Designing a nanobody against a DUF6894 protein

The target is a DUF6894 domain-containing protein from Alphaproteobacteria.

Target sequence: MAYTLMPLFFFNVFNDAVTMDDEGAELVDAQAARAHAVKNARSLAAECVLHGYFIASNRIEIEDENRVVVDTVRFDEAVDLRP

Starting nanobody: EVQLVESGGGLVQPGGSLRLSCAASGFTSDFYAMAWFRQAPGKEREGVSGIGWSGRRTYYADSVKGRFTISSDNAKNTVYLQMNSLRPEDTAVYYCARAFGFSRGILDEEQYDYWGKGTLVTVSS

The target's site includes an acidic loop around Asp21, Asp22 and Glu23, the strand residues Phe11 and Val13, and a helical surface from His36 to His51. Numbering is sequential along each chain, rather than by an antibody scheme. All structures and binding effects here come from prediction, not measurement. Each step modifies the best design so far, called the reference, and is compared with it.

What happens with S54P/R57Y in CDR2? The pair is predicted to be strongly deleterious, and no reliable pose emerges. In the reference, binder Ser54 hydrogen-bonds to the target's Glu23 and Gly24, while binder Arg57 forms a salt bridge with Asp22. Proline cannot donate hydrogen bonds and tyrosine lacks the positive charge, so either could weaken the hold on this loop.

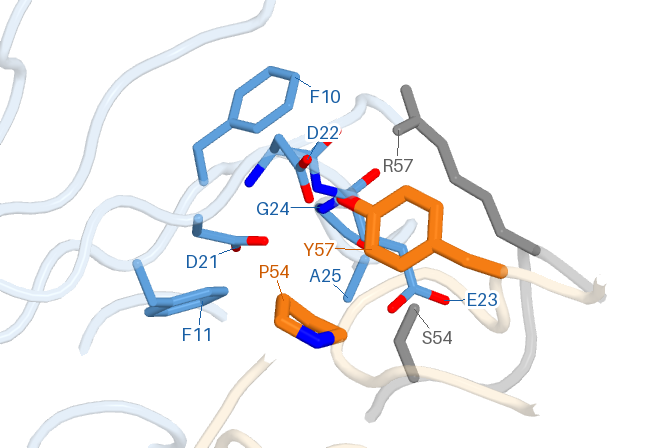
S54P/R57Y is laid onto the earlier pose near target Asp22, Glu23 and Gly24, with old side chains gray, new ones orange and target residues blue. Dashes in these pictures mark polar contacts in a single prediction; the discussion ignores those that don't recur across predictions.

How about W53Y/F102Y, in CDR2 and CDR3? This step is predicted to be beneficial and becomes the reference. The pose shifts, and binder Tyr53 keeps tryptophan's hydrogen bond to target Asp21 while adding one to the Gly24 backbone. Binder residue 102 moves from the target's Thr19–Asp21 stretch to Phe11, Val13 and Asn40, and binder Arg104 gains a salt bridge with Asp22. Tyrosine's ring and hydroxyl may suit this partly polar surface, though neither substitution is tested alone.

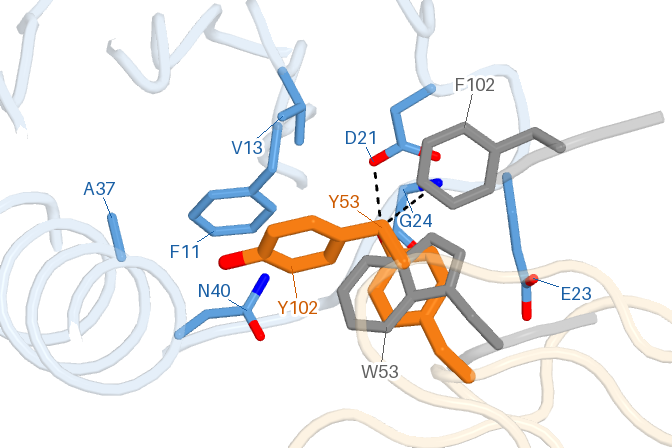
W53Y/F102Y is shown with target Phe11, Val13, Asp21, Gly24 and Asn40.

What does S54Y/R104H do? The predicted effect is strongly deleterious, with no dependable pose. The binder gives up Ser54's small hydroxyl side chain beside target Glu23, and mostly neutral histidine is a poor stand-in for Arg104 opposite target Asp22. Both may contribute.

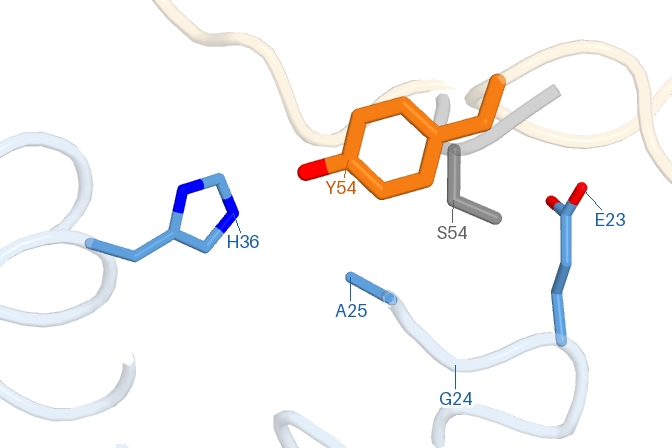
S54Y is shown beside target Glu23, Gly24 and Ala25.

And S29F/G101L/E109P, spread over CDR1 and CDR3? Together they are predicted to be beneficial, so all three are kept. Binder residue 29 loses its hydrogen bond to target Asn40, and no new side chain makes a steady contact. However, binder Phe31 gains packing on the target's Lys39 and Ser43, and Phe100 on Val13. The benefit may come indirectly, through loop shape.

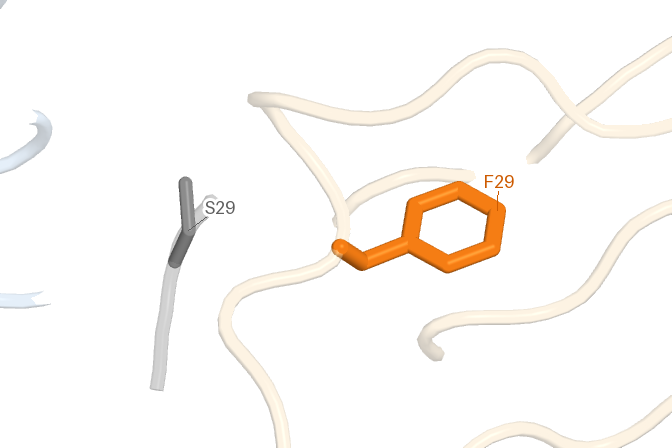
S29F is shown with the old binder laid onto the new pose and no target residue close enough to draw.

Where does Y102V/S103H in CDR3 lead? It is predicted to be deleterious. In the current reference, binder Tyr102 lies along target Thr19, Met20 and Asp21 and hydrogen-bonds to the Phe11 backbone, while binder Ser103 bonds to Asp22. Both replacements only graze the target loop, and valine is probably too short to cover the same surface.

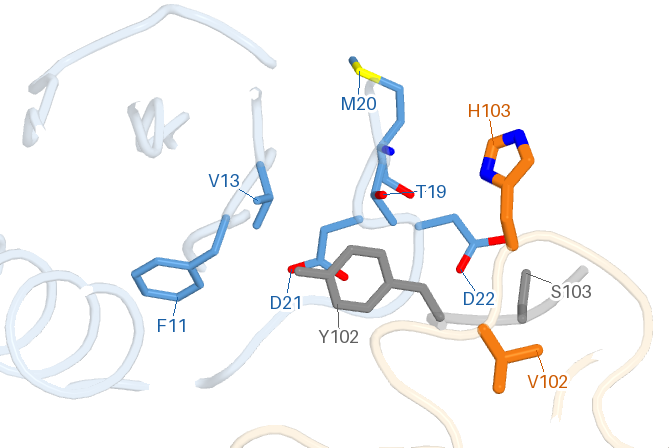
Y102V/S103H is shown with target Phe11 and Thr19 through Asp22.

What follows from G52H/Y102F? The prediction is strongly deleterious, and the complex has no well-defined pose. Binder Gly52 sits at the edge of target Glu23, where histidine may not fit. Phenylalanine at 102 also lacks the hydroxyl that can bond to the target's backbone, although the starting design held a pose without it.

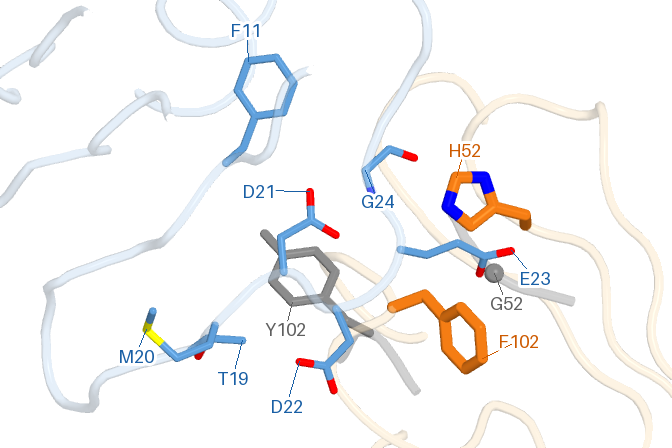
G52H/Y102F is shown near target Phe11 and the loop from Thr19 to Gly24.

How does Y53W/S54N/Y102F fare? It is predicted to be strongly deleterious, leaving no credible pose. Two substitutions restore starting residues, and the third enlarges binder Ser54, which nestles against target Glu23, Gly24 and Ala25. Since Trp53 and Phe102 supported a pose at the start, suspicion falls on asparagine, or on a poor match with the loop changes made since.

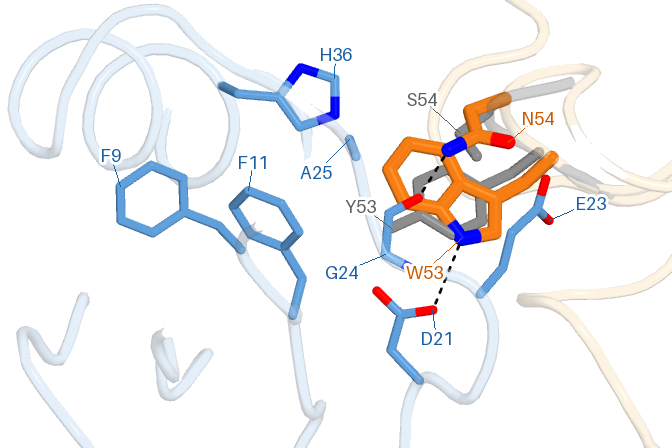
Y53W/S54N is shown beside target Asp21, Glu23, Gly24 and Ala25.

What about R57F/Y102W? A deleterious effect is predicted. Binder Phe57 still rests on target Glu23 but lacks arginine's hydrogen bond to the Asp22 backbone. Binder Trp102 packs on Asp22, abandoning tyrosine's bond to Phe11 and its contacts with Thr19 through Asp21. A larger ring apparently does not replace these specific interactions.

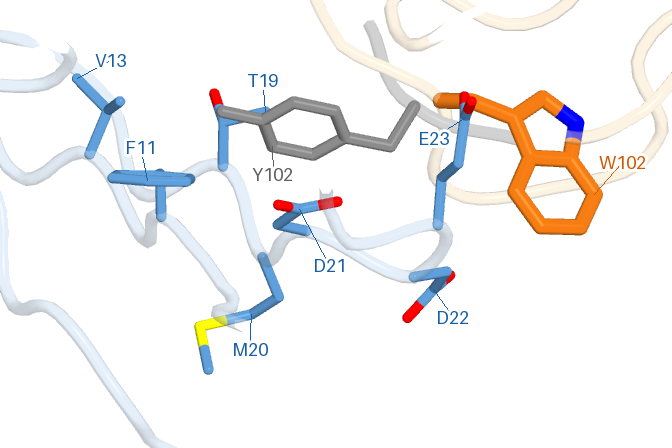
Y102W is shown with target Phe11 and Thr19 through Glu23.

What comes of I106L/D113A in CDR3? The pair is predicted to be beneficial and joins the reference. Neither position touches the target steadily, before or after. Binder Phe100 even loses packing on target Val13 and Leu44, and Ser103 loses its bond to Asp22. The contacts do not explain this gain.

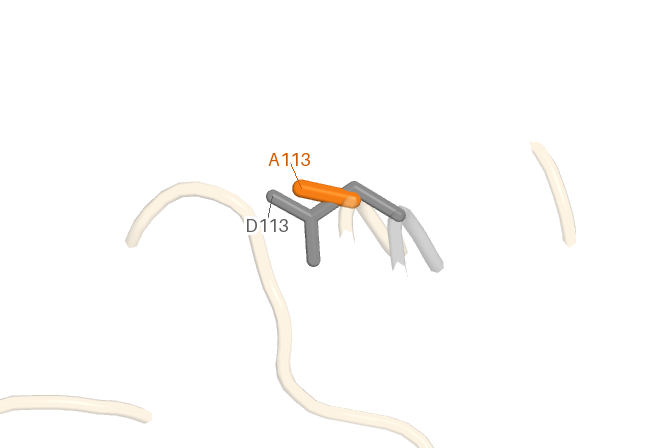
D113A is shown with no target residue close enough to draw.

And S54R/R98P, in CDR2 and CDR3? This step is predicted to be strongly deleterious. The pose shifts, and binder Arg54 keeps a backbone hydrogen bond to target Glu23 but loses serine's other bonds to Glu23 and Gly24. Proline removes binder Arg98's salt bridge with target Glu47. Adding positive charge near an acidic loop evidently does not make up for these losses.

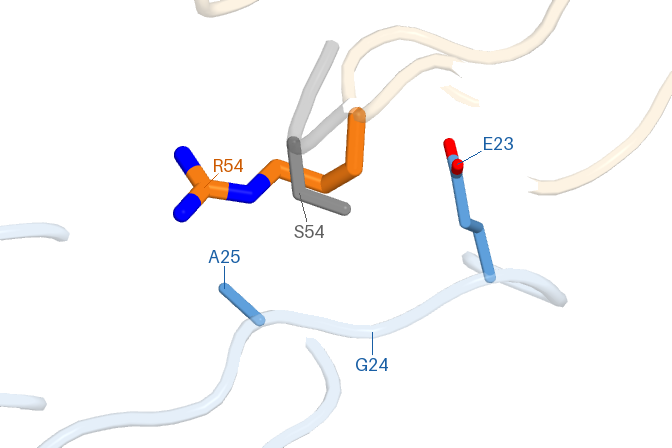
S54R is shown against target Glu23, Gly24 and Ala25.

How does CDR2 respond to Y53L/R56Y? The pair is predicted to be strongly deleterious, and no trustworthy pose remains. Leucine cannot reproduce binder Tyr53's hydrogen bond to target Asp21. Binder Arg56, which lies against target Leu8 and Glu23 and bonds to the latter, gives way to a rigid, uncharged ring. Either could unseat the loop.

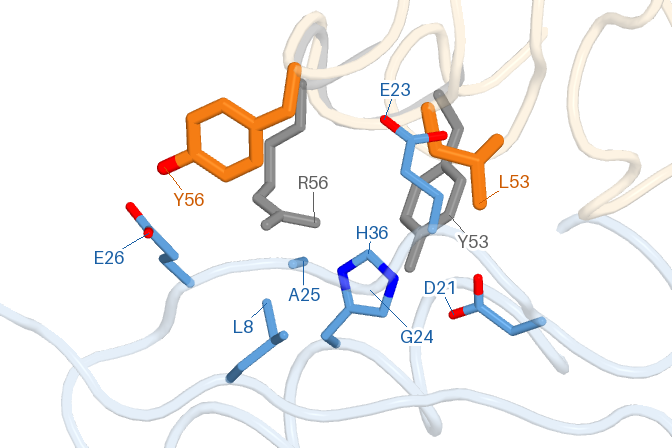
Y53L/R56Y is laid onto the earlier pose near target Leu8, Asp21 and Glu23.

What of F31W/R57K/R98K, with one substitution in each CDR? The predicted result is strongly deleterious. Binder Trp31 reaches toward target Phe11, Val13 and Ile60 and bonds to His36, but leaves Lys39 and Ser43. Binder Lys57 preserves arginine's contacts, whereas Lys98 loses the salt bridge to target Glu47, and Tyr32 loses its bond to Ser43. The disturbed hold on the helix is a plausible cause, despite tryptophan's wider reach.

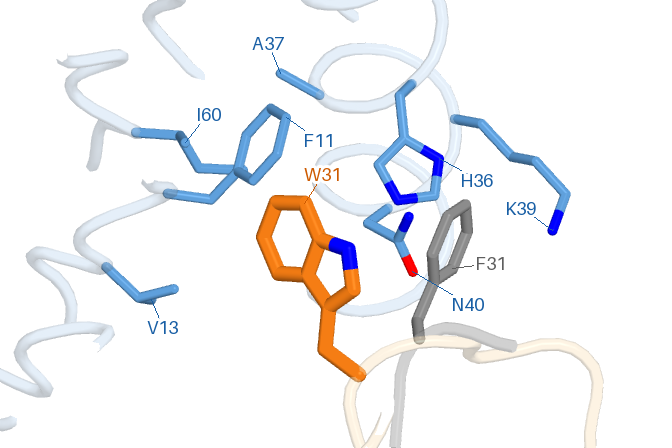
F31W is shown among target Phe11, Val13, His36, Asn40 and Ile60.

What happens with S54Y/F100I? It is predicted to be deleterious. Binder Tyr54 reaches target Glu26 but gives up serine's side-chain bond to Glu23 and the bond to Gly24. Binder residue 100 loses only a faint contact with target Leu44. A pose survives here, so S54Y alone probably does not account for its disappearance with S54Y/R104H.

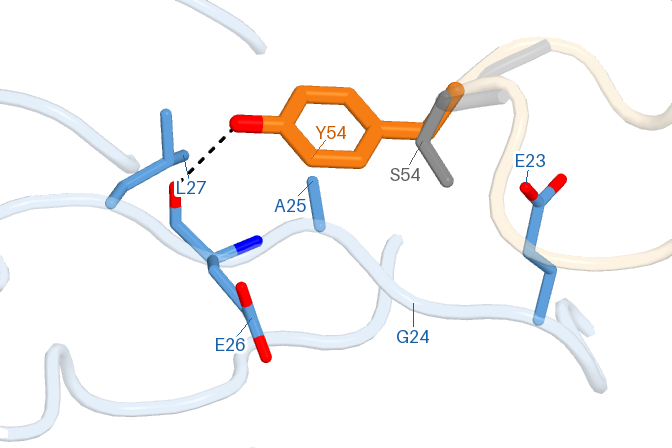
S54Y is shown beside target Glu23 through Glu26.

How about Y32F/R57N, in CDR1 and CDR2? These substitutions are predicted to be deleterious. Binder Phe32 still packs on target Leu44 but has no hydroxyl for Ser43. Binder Asn57 stays against target Glu23 while losing both the salt bridge and the backbone bond to Asp22. At both positions packing survives and polar links go, which suggests that those links matter.

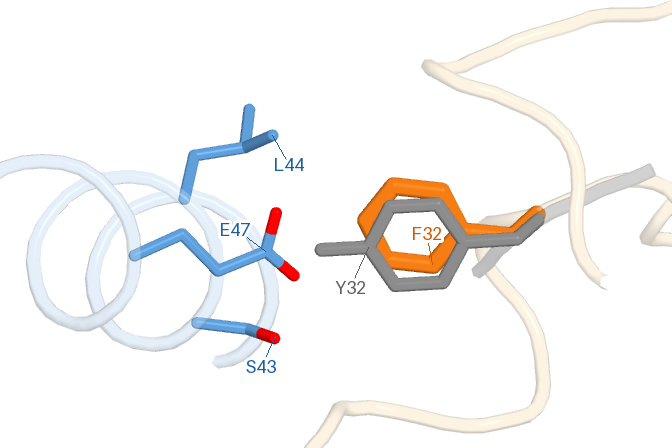
Y32F is shown with target Ser43, Leu44 and Glu47.

Where does T28V/Y53F take the design? A strongly deleterious effect is predicted. Binder Phe53 retains tyrosine's packing but loses the hydrogen bond to target Asp21. Binder Val28 gains contact with target Lys39 and Ser43, just as Phe31 loses both. The missing hydroxyl at 53 is a likely cause, though the CDR1 rearrangement may share the cost.

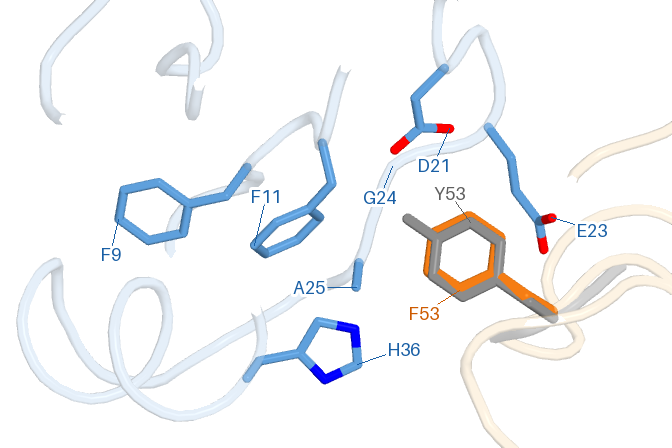
Y53F is shown with target Asp21, Glu23, Gly24 and Ala25.

What does Y53M/R57F do in CDR2? It is predicted to be strongly deleterious, with no convincing pose. Two greasy side chains replace the binder's polar partners for target Asp21 and Asp22. Phe57 allowed a pose in R57F/Y102W, so losing Tyr53 probably adds to the damage.

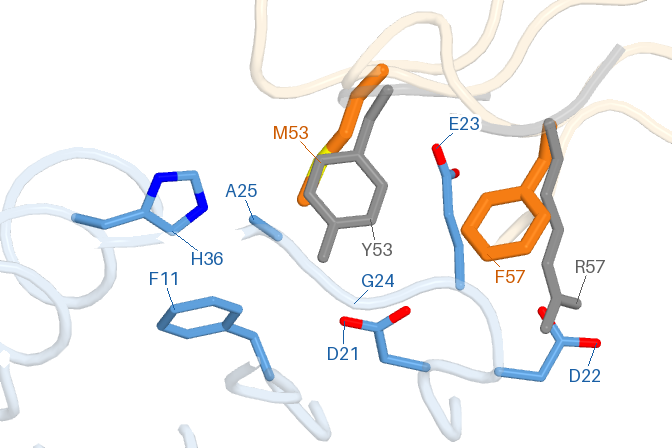
Y53M/R57F is laid onto the earlier pose near target Asp21, Asp22 and Glu23.

And A33S/Q111E, in CDR1 and CDR3? The pair is predicted to be beneficial and becomes the reference. Neither binder position has a steady target contact before or after, so the contacts offer no explanation.

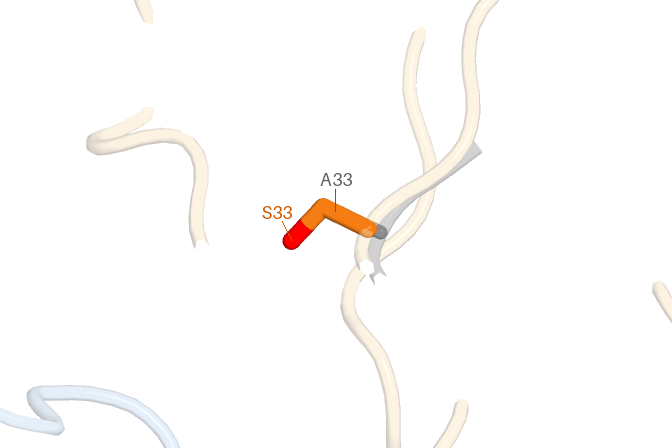
A33S is shown with no target residue close enough to draw.

That reference is the best design overall, predicted to bind far better than the start, with a confidently modelled interface. It carries S29F/A33S/W53Y/G101L/F102Y/I106L/E109P/Q111E/D113A.

Final nanobody: EVQLVESGGGLVQPGGSLRLSCAASGFTFDFYSMAWFRQAPGKEREGVSGIGYSGRRTYYADSVKGRFTISSDNAKNTVYLQMNSLRPEDTAVYYCARAFLYSRGLLDPEEYAYWGKGTLVTVSS

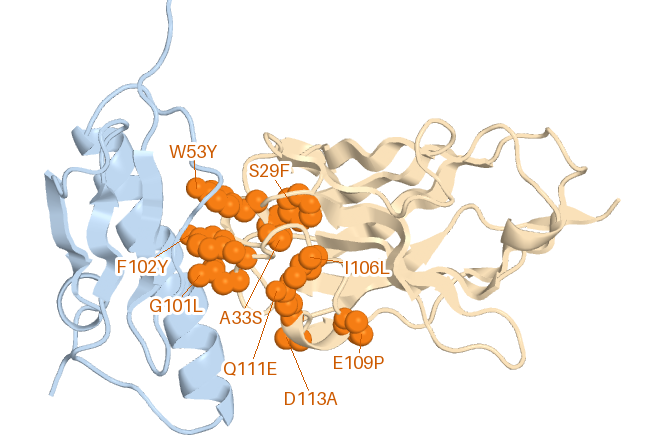
The final complex shows the target in pale blue and the binder in pale orange, with side chains that differ from the start as orange spheres.

So what does this target want from a binder? At its acidic loop, the predictions favor a CDR2 rich in hydrogen-bond donors: Tyr53 for target Asp21, small Ser54 for Glu23 and Gly24, and Arg56 and Arg57 along Glu23 and Asp22. In CDR3, they favor Tyr102, lying along the target loop and bonding to the Phe11 backbone. Beside it, the final model places the binder's hydrophobic Leu101 on target Val13 and Leu44.

On the target's helix, the favored binder residues are Phe31 across His36 to Ser43, Tyr32 with a hydroxyl for Ser43, and Arg98 opposite Glu47, which Tyr114 also contacts. The predictions argue against bulk at binder positions 52 and 54, stripping hydroxyls from the contacting tyrosines, and trading interface arginines for uncharged residues, even when packing is preserved. Loop positions outside the interface are worth varying too. Because every step combines substitutions, these preferences for single positions remain inferences.